# Substitutions in a nanobody against the IS66 accessory protein TnpB

The target was the IS66 family insertion sequence element accessory protein TnpB from a Clostridiaceae bacterium.

Target sequence: MLNLNSEQKIFLAKGVTDLRKSITSLSILVAQEFELDPHDRNVYVFCNRRRNRIKILQYDHNGFILYLKALDQGKFIWPKENESDLLEVTNKELGWLLHGLSLVEKRSETGEKKYYSY

Starting nanobody, numbered sequentially along the chain: EVQLVESGGGLVQPGGSLRLSCAASGRTSVILPVGWFRQAPGQEREFVALILLASGITDYSDSAKGRFTISRDNAKNTVYLQMNSLKPEDTGVYFCAAVHEDSTEYQYWGQGTQVTVSS

Folding the sequences together gives this model.
Amino acid sequence: MLNLNSEQKIFLAKGVTDLRKSITSLSILVAQEFELDPHDRNVYVFCNRRRNRIKILQYDHNGFILYLKALDQGKFIWPKENESDLLEVTNKELGWLLHGLSLVEKRSETGEKKYYSY
Amino acid sequence: EVQLVESGGGLVQPGGSLRLSCAASGRTSVILPVGWFRQAPGQEREFVALILLASGITDYSDSAKGRFTISRDNAKNTVYLQMNSLKPEDTGVYFCAAVHEDSTEYQYWGQGTQVTVSS
């Protein structure tokens, strides 16, 4: 299970990442391009060009864990590349991004339309 | 405990621009996503754009993409909607709405600001 407590920072790699990269290649990317320590136990999240797959890299006390999420349909909402390579997000924001940051409209039994974000 | 007030609406010609503001007051630290919605006469309210206040990550409806930009100024507790290349079909009352951090429902709503696009 992904460990998303409030003590770790969560970074999104802005823009496109080639997700054919392995743990080793992604950890090197963290070290060389982001100039951060891939062993710092922070969470690093990467998204592919089609935005239908993400990988989440985290070093725990004795090794790297790599999570892959692939959408059956649709695309992840993902920050575009700009002045910085990384975007820090909160634990709650990551949860919303993993669910697709979807706006959901529901109609009550009385016909009232209500709006939700997940 | 959270109040939202929209401003910046008005009459504009097609192709013009407007910037809407949504000023939040009260316990604003407890709201996370803020969204803009609009409602034309005789139509149901529809989603326009949202922003996550902490990170600034945004999402847009198909009709807003490329023309509208949502942004925030957390120091002023204000969210903006910059609307460019306005079309008559953008006419309507624009509402801002917010979700409490412990919820998923847009429960806080402003009273709306009228946007009219006509020649």

All structures and binding outcomes described here were predicted by computer, and none was measured.

## 1. A54S

A54S was predicted to impair binding. The binder's A54, in CDR2, only grazed target T90 and E93, and serine did the same, so its hydroxyl found no partner. Elsewhere, new packing appeared against target H99 and Y115, while binder E44 came close to the like charge of target E105. That repulsion may have contributed, but the local contacts did not explain the loss. The starting design remained the incumbent.

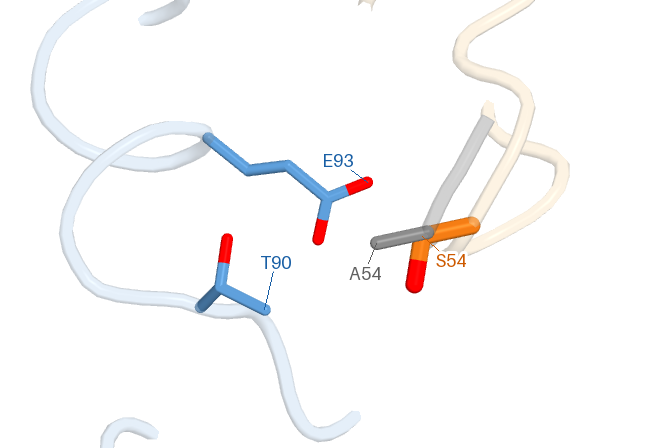
A54S beside target T90 and E93, with the old side chain in gray, the new one in orange and the target's residues in blue. Here and below, any dashes link polar atoms that lie close in one sampled model; the text follows the consensus of the predictions, so the two can differ.

## 2. L50V and S55E

Benchmarked against the incumbent, the L50V and S55E design ranked lower for predicted binding. In CDR2, L50 had packed against target L101, and S55 had hydrogen-bonded to target E93. The shorter valine hardly reached L101, glutamate lost the hydrogen bonds, and the pose shifted. An acid is a poor partner for E93, though either substitution could have caused the decline. Neither was kept.

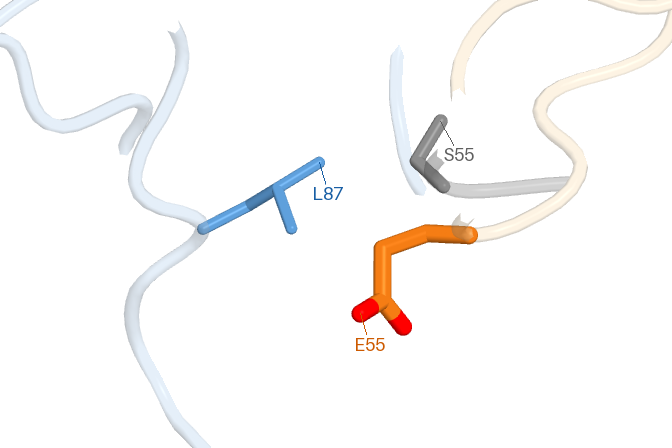
S55E near target L87, with the old binder laid onto the new pose.

## 3. D102G and E105V

Together, D102G and E105V lowered predicted affinity sharply, and the design could not be placed reliably on the target. In CDR3, D102 had formed a salt bridge with target K92, whereas the binder's E105 only brushed target K114. Glycine cannot make that bridge and also loosens a loop, making it the likelier culprit, but the substitutions were not separated. Both were dropped.

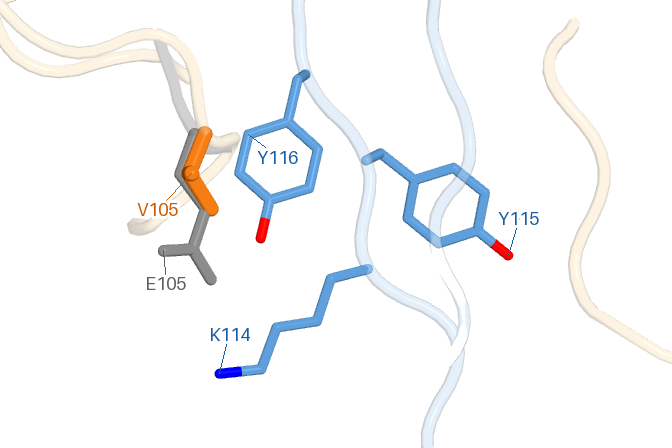
E105V near target K114, Y115 and Y116, with the variant laid onto the earlier design's pose.

## 4. Y106R

The Y106R design was expected to bind about as well as the incumbent. Although the pose shifted, neither tyrosine nor arginine at this CDR3 position held a lasting contact with the target. That probably explained why exchanging an aromatic ring for a positive charge mattered so little, and the tyrosine stayed.

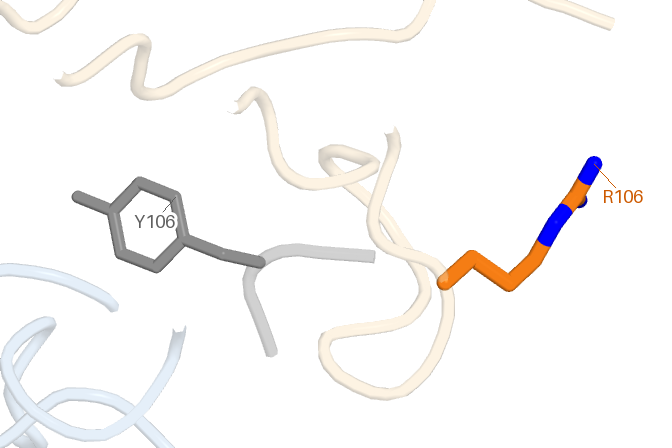
Y106R, with the old binder laid onto the new pose and no target residue close enough to be drawn.

## 5. I57L

After I57L, the modelled affinity was higher. Isoleucine at this CDR2 position had rested against target L87. Leucine kept that contact and also reached target I77, P79 and L97, while the binder's S55 gained packing against target V89. Leucine is the same size as isoleucine but branches farther from the backbone, which apparently fitted this hydrophobic patch better. The I57L design became the incumbent.

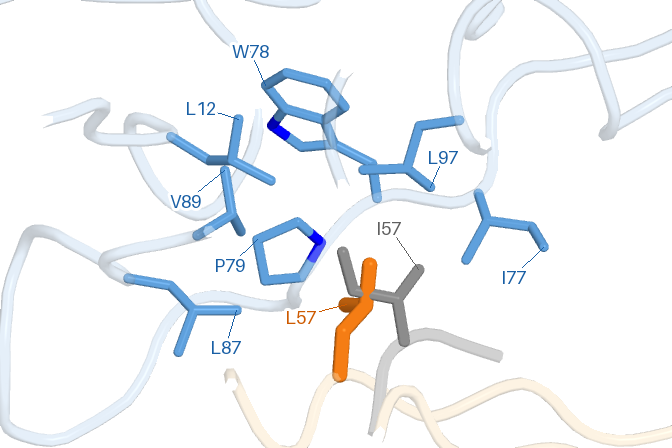
I57L among target residues including I77, P79, L87 and L97.

## 6. L52Q and S55T

L52Q and S55T left the binder far less sticky in the prediction, with no dependable pose. In CDR2, L52 had lain against E93, W96 and L97 of a target helix, while S55 touched target L87 and V89 and hydrogen-bonded to E93. Glutamine brought a polar amide to a largely hydrophobic surface, and threonine's extra methyl may have crowded the serine site. Their separate effects were unknown, and the incumbent stood.

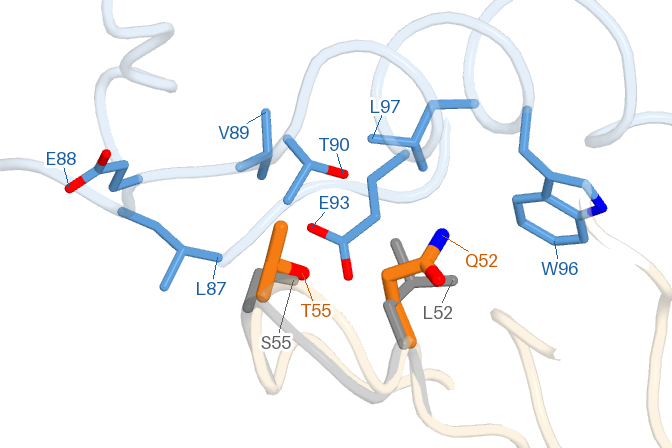
L52Q and S55T near target L87, V89, E93, W96 and L97, with the variant laid onto the earlier design's pose.

## 7. L50T and E101D

The L50T and E101D pair was predicted to weaken binding. The binder's L50 had packed against target I77 and W96, but the smaller, more polar threonine only skimmed I77 and Y118. In CDR3, aspartate preserved the packing and salt bridge that E101 made with target K92. The contacts therefore pointed toward position 50 without proving it responsible. Neither substitution went forward.

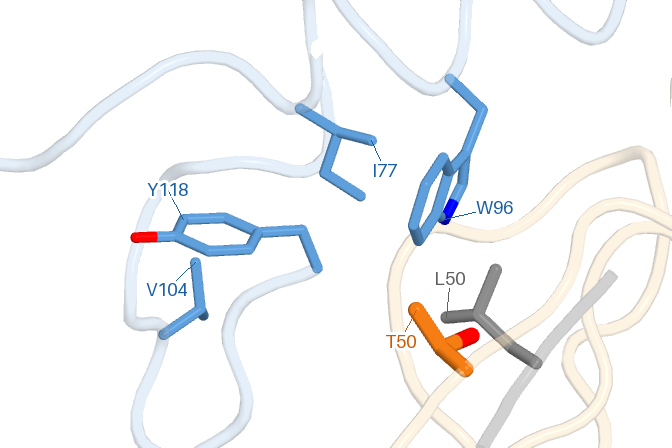
L50T near target I77, W96, V104 and Y118.

## 8. A54L

Against the incumbent, A54L ranked far lower for computed binding. The backbone of the binder's A54 now hydrogen-bonded to target E93. Leucine retained that bond and added packing against target T90, while binder L52 lost contact with target L97. An added contact was evidently no guarantee of a better fit. As serine had also fared worse, the position seemed intolerant of anything larger than alanine, which was retained.

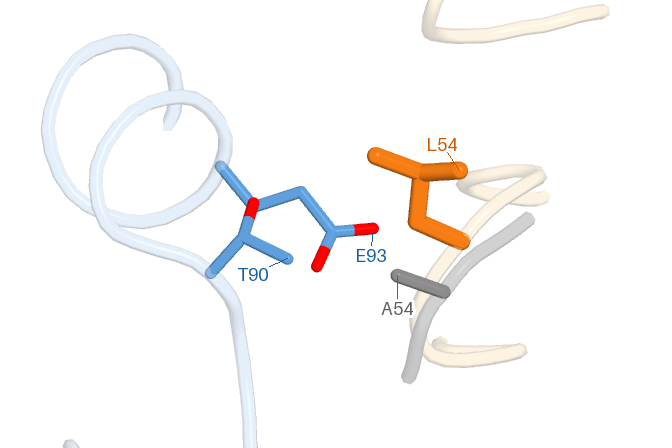
A54L beside target T90 and E93.

## 9. P33Y

P33Y lowered the predicted affinity. Proline at this CDR1 position packed against target W96, as did tyrosine. However, the pose shifted, separating binder L52 from target L97 and binder E105 from target Y116. The large ring may have been able to sit beside the tryptophan only by repositioning the binder, and the substitution was discarded.

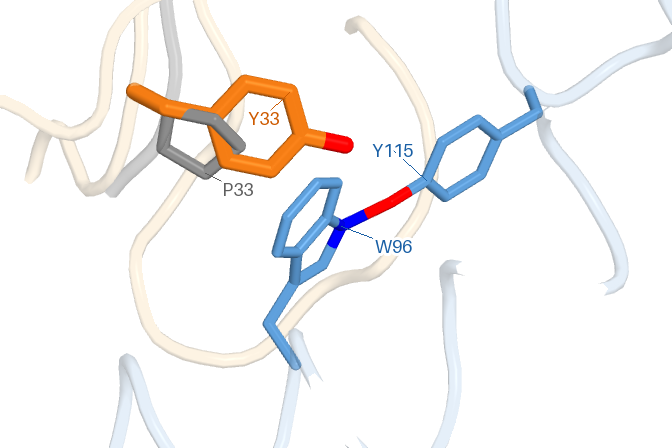
P33Y near target W96 and Y115.

## 10. A54R

The A54R design was expected to bind much more weakly. Arginine packed against target T90, but the binder's backbone hydrogen bond to target E93 disappeared. Despite its opposite charge, arginine formed no salt bridge with that glutamate. Leucine had fared badly even with the backbone bond intact, so excess size was the more plausible common cause. Alanine stayed.

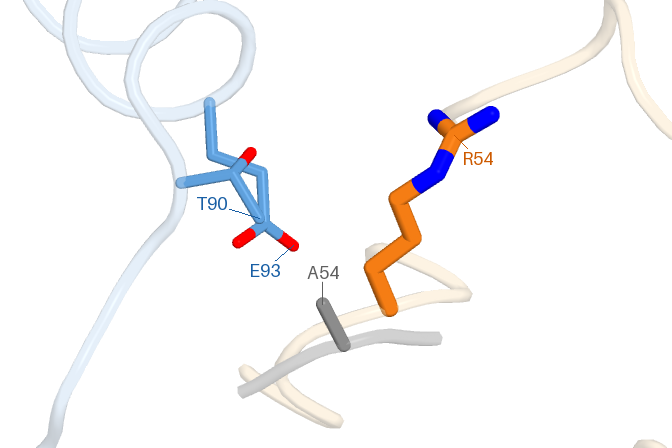
A54R beside target T90 and E93.

## 11. S55L

After S55L, the computed affinity was far lower. Leucine still touched target L87 and V89, but it replaced the serine's hydrogen bonding to target E93 with packing alone. Binder L32 and L52 also came away from E93, and L52 from target W96, while binder P33 gained a contact with target L101. This lone substitution suggested that a small hydrogen-bonding residue helped seat the surrounding loops. Serine was kept.

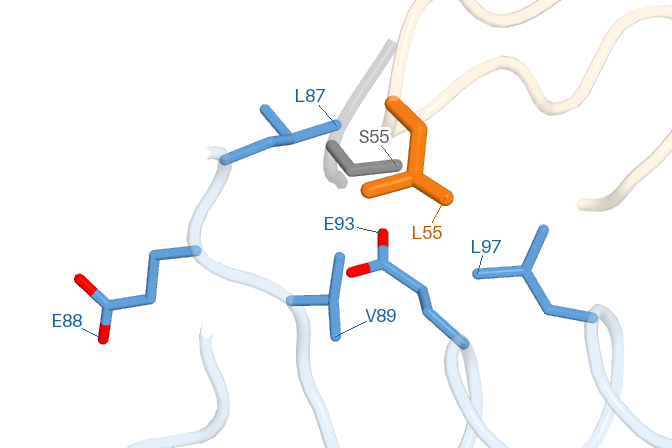
S55L among target L87, E88, V89, E93 and L97.

## 12. P33R

P33R made the modelled binder much less sticky. Arginine packed against target W96 as proline had, but the pose moved, and binder L57 and E105 lost their contacts with target L97 and Y116, respectively. Like tyrosine, arginine may have been too long for the site, with the added cost of placing a charge against a hydrophobic surface. The incumbent was unchanged.

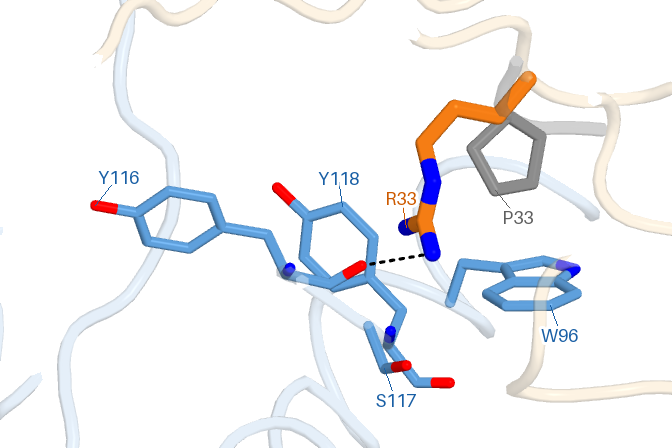
P33R near target W96, Y116, S117 and Y118.

## 13. P33L

P33L was predicted to improve binding. Leucine, like proline, packed against target W96, while binder L52 and L57 both lost touch with target L97, so the contacts alone did not explain the gain. A medium-sized aliphatic side chain may have covered the tryptophan better without the reach of tyrosine or arginine. The result also showed that losing L97 contacts need not be decisive. The new incumbent carried I57L and P33L.

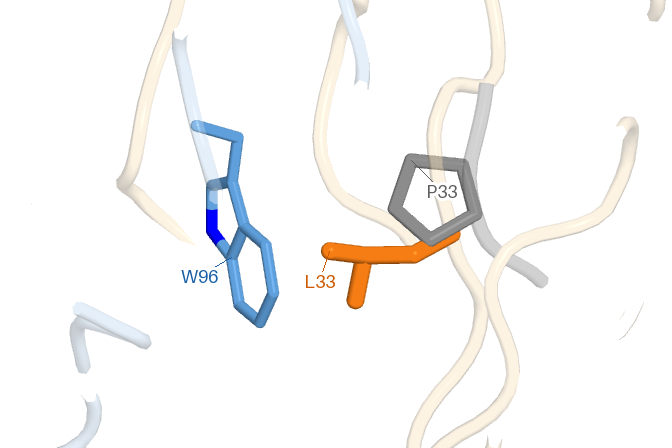
P33L beside target W96.

## 14. L50H

Compared with the new incumbent, L50H ranked lower for predicted binding. Leucine and histidine at this CDR2 position both packed against target W96, and binder L57 even regained target L97. The contacts offered no clear reason for the decline, although a polar, rigid ring plausibly suited these hydrophobic surroundings less well than leucine. Histidine was not adopted.

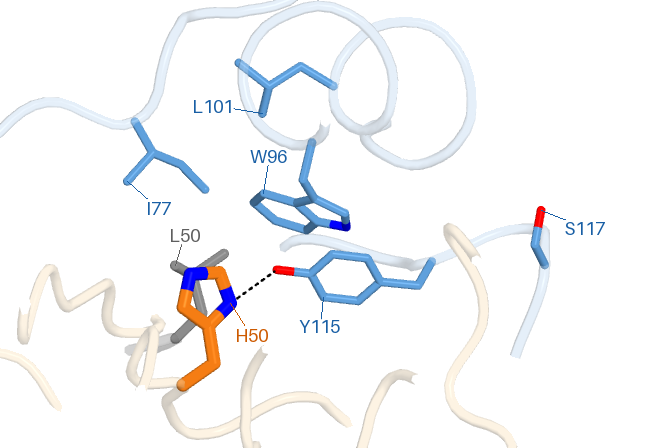
L50H near target residues including I77, W96 and L101.

## 15. L52R

L52R cut the predicted affinity severely and left no trustworthy pose. The binder's L52 had packed against target E93 and W96. Arginine might in principle have paired with the glutamate, but the position appeared to need compact hydrophobic packing instead. This agreed with the earlier design containing L52Q, and showed that changing this residue alone could disrupt the modelled interface. Leucine remained.

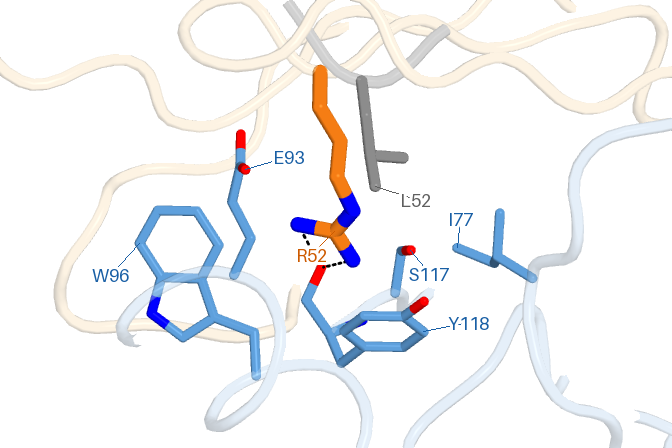
L52R near target residues including I77, E93 and W96.

## 16. L52K and Y106I

The L52K and Y106I design was expected to bind far worse, and its placement was unreliable. Lysine again put a charge where leucine met target E93 and W96. In this incumbent, the binder's Y106 packed along target Y115, Y116 and S117, with a backbone-to-backbone hydrogen bond to Y115 and a hydrogen bond to S117. Given the L52R result, lysine could have been enough to cause the loss, leaving isoleucine's effect unknown. Both were set aside.

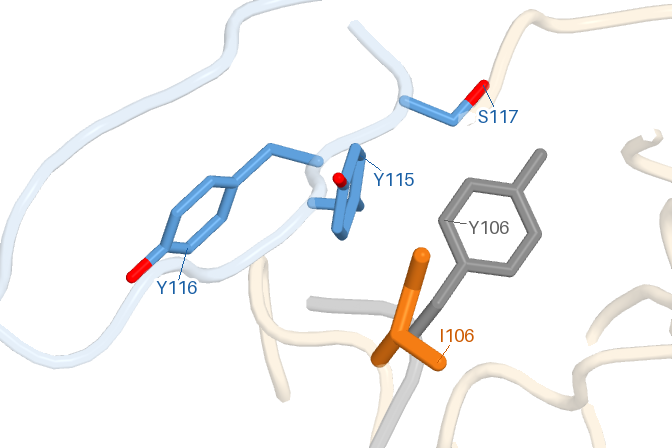
Y106I near target Y115, Y116 and S117, with the variant laid onto the earlier design's pose.

## 17. L32F and L50M

After L32F and L50M, the modelled affinity was lower. In CDR1, L32 had spanned target K92, E93 and W96, whereas phenylalanine touched only W96. Methionine preserved the contact between binder position 50 and W96. The flat ring may have followed the helix surface less closely, though methionine could have shared the blame. Both leucines were retained.

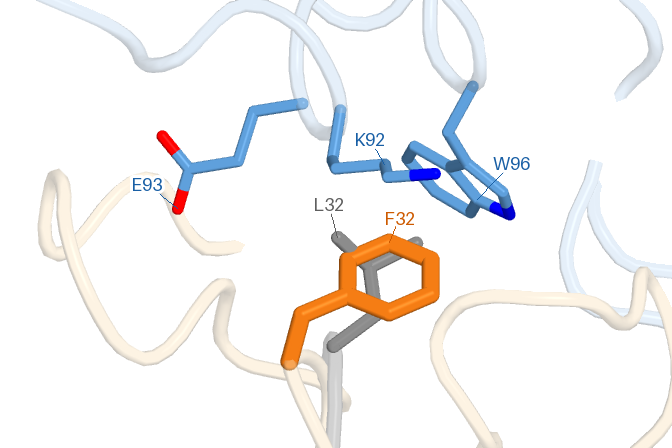
L32F beside target K92, E93 and W96.

## 18. S103R and Y106F

S103R and Y106F made the binder stickier in the prediction. In CDR3, arginine only grazed target W96, as serine had. Phenylalanine gave up the tyrosine's hydrogen bonds and packing along target Y115 to S117, keeping just a light touch on Y116.

The pose shifted, and binder F37, E44 and R45 lost their contacts with target L103, K113 and Y115, respectively, including a salt bridge. In exchange, binder L52 and L57 regained target L97, and binder T104 formed a backbone hydrogen bond to target W96. Better seating on the helix may have outweighed the losses, but neither substitution could be credited alone. Both were carried forward.

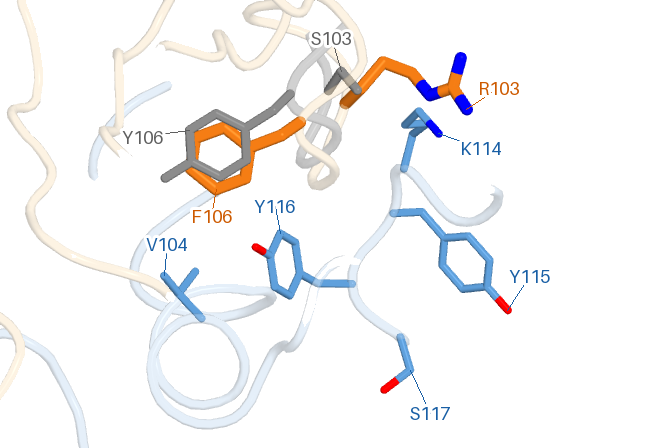
S103R and Y106F, shown with target V104, K114, Y115, Y116 and S117.

## The best design and what the target wants

The best design combined P33L, I57L, S103R and Y106F. Its predicted binding was far better than that of the starting nanobody, and its interface was modelled with confidence.

Final sequence: EVQLVESGGGLVQPGGSLRLSCAASGRTSVILLVGWFRQAPGQEREFVALILLASGLTDYSDSAKGRFTISRDNAKNTVYLQMNSLKPEDTGVYFCAAVHEDRTEFQYWGQGTQVTVSS

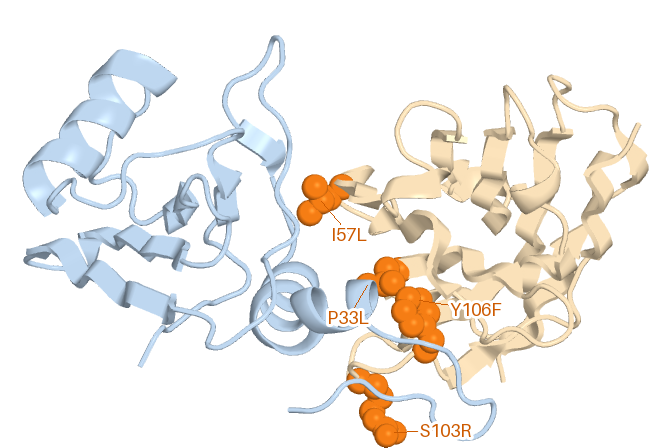
The whole final complex, with the target in pale blue, the binder in pale orange and the side chains that differ from the start as orange spheres.

The predictions favored a binder that covered the target helix bearing K92, E93, W96 and L97 with medium-sized aliphatic side chains. Leucines at binder positions 32, 33 and 52 met W96, L50 lay against target I77, and L57 fitted the patch formed by target I77, P79, L87 and L97.

Polar contacts completed the predicted interface. A small alanine at binder position 54 and serine at 55 suited hydrogen bonding to target E93. Acidic residues at binder positions 101 and 102 faced target K92, with D102 forming a salt bridge, and T104 made a backbone hydrogen bond to target W96. R103 and F106 were favored as a pair, although neither made much direct contact.

The predictions argued against polar or charged replacements at binder positions 50 and 52, tyrosine or arginine at 33, larger residues at 54, and replacing the serine at 55. Designs that put a ring at 32 or removed the acid at 102 also fared worse, though each carried another substitution.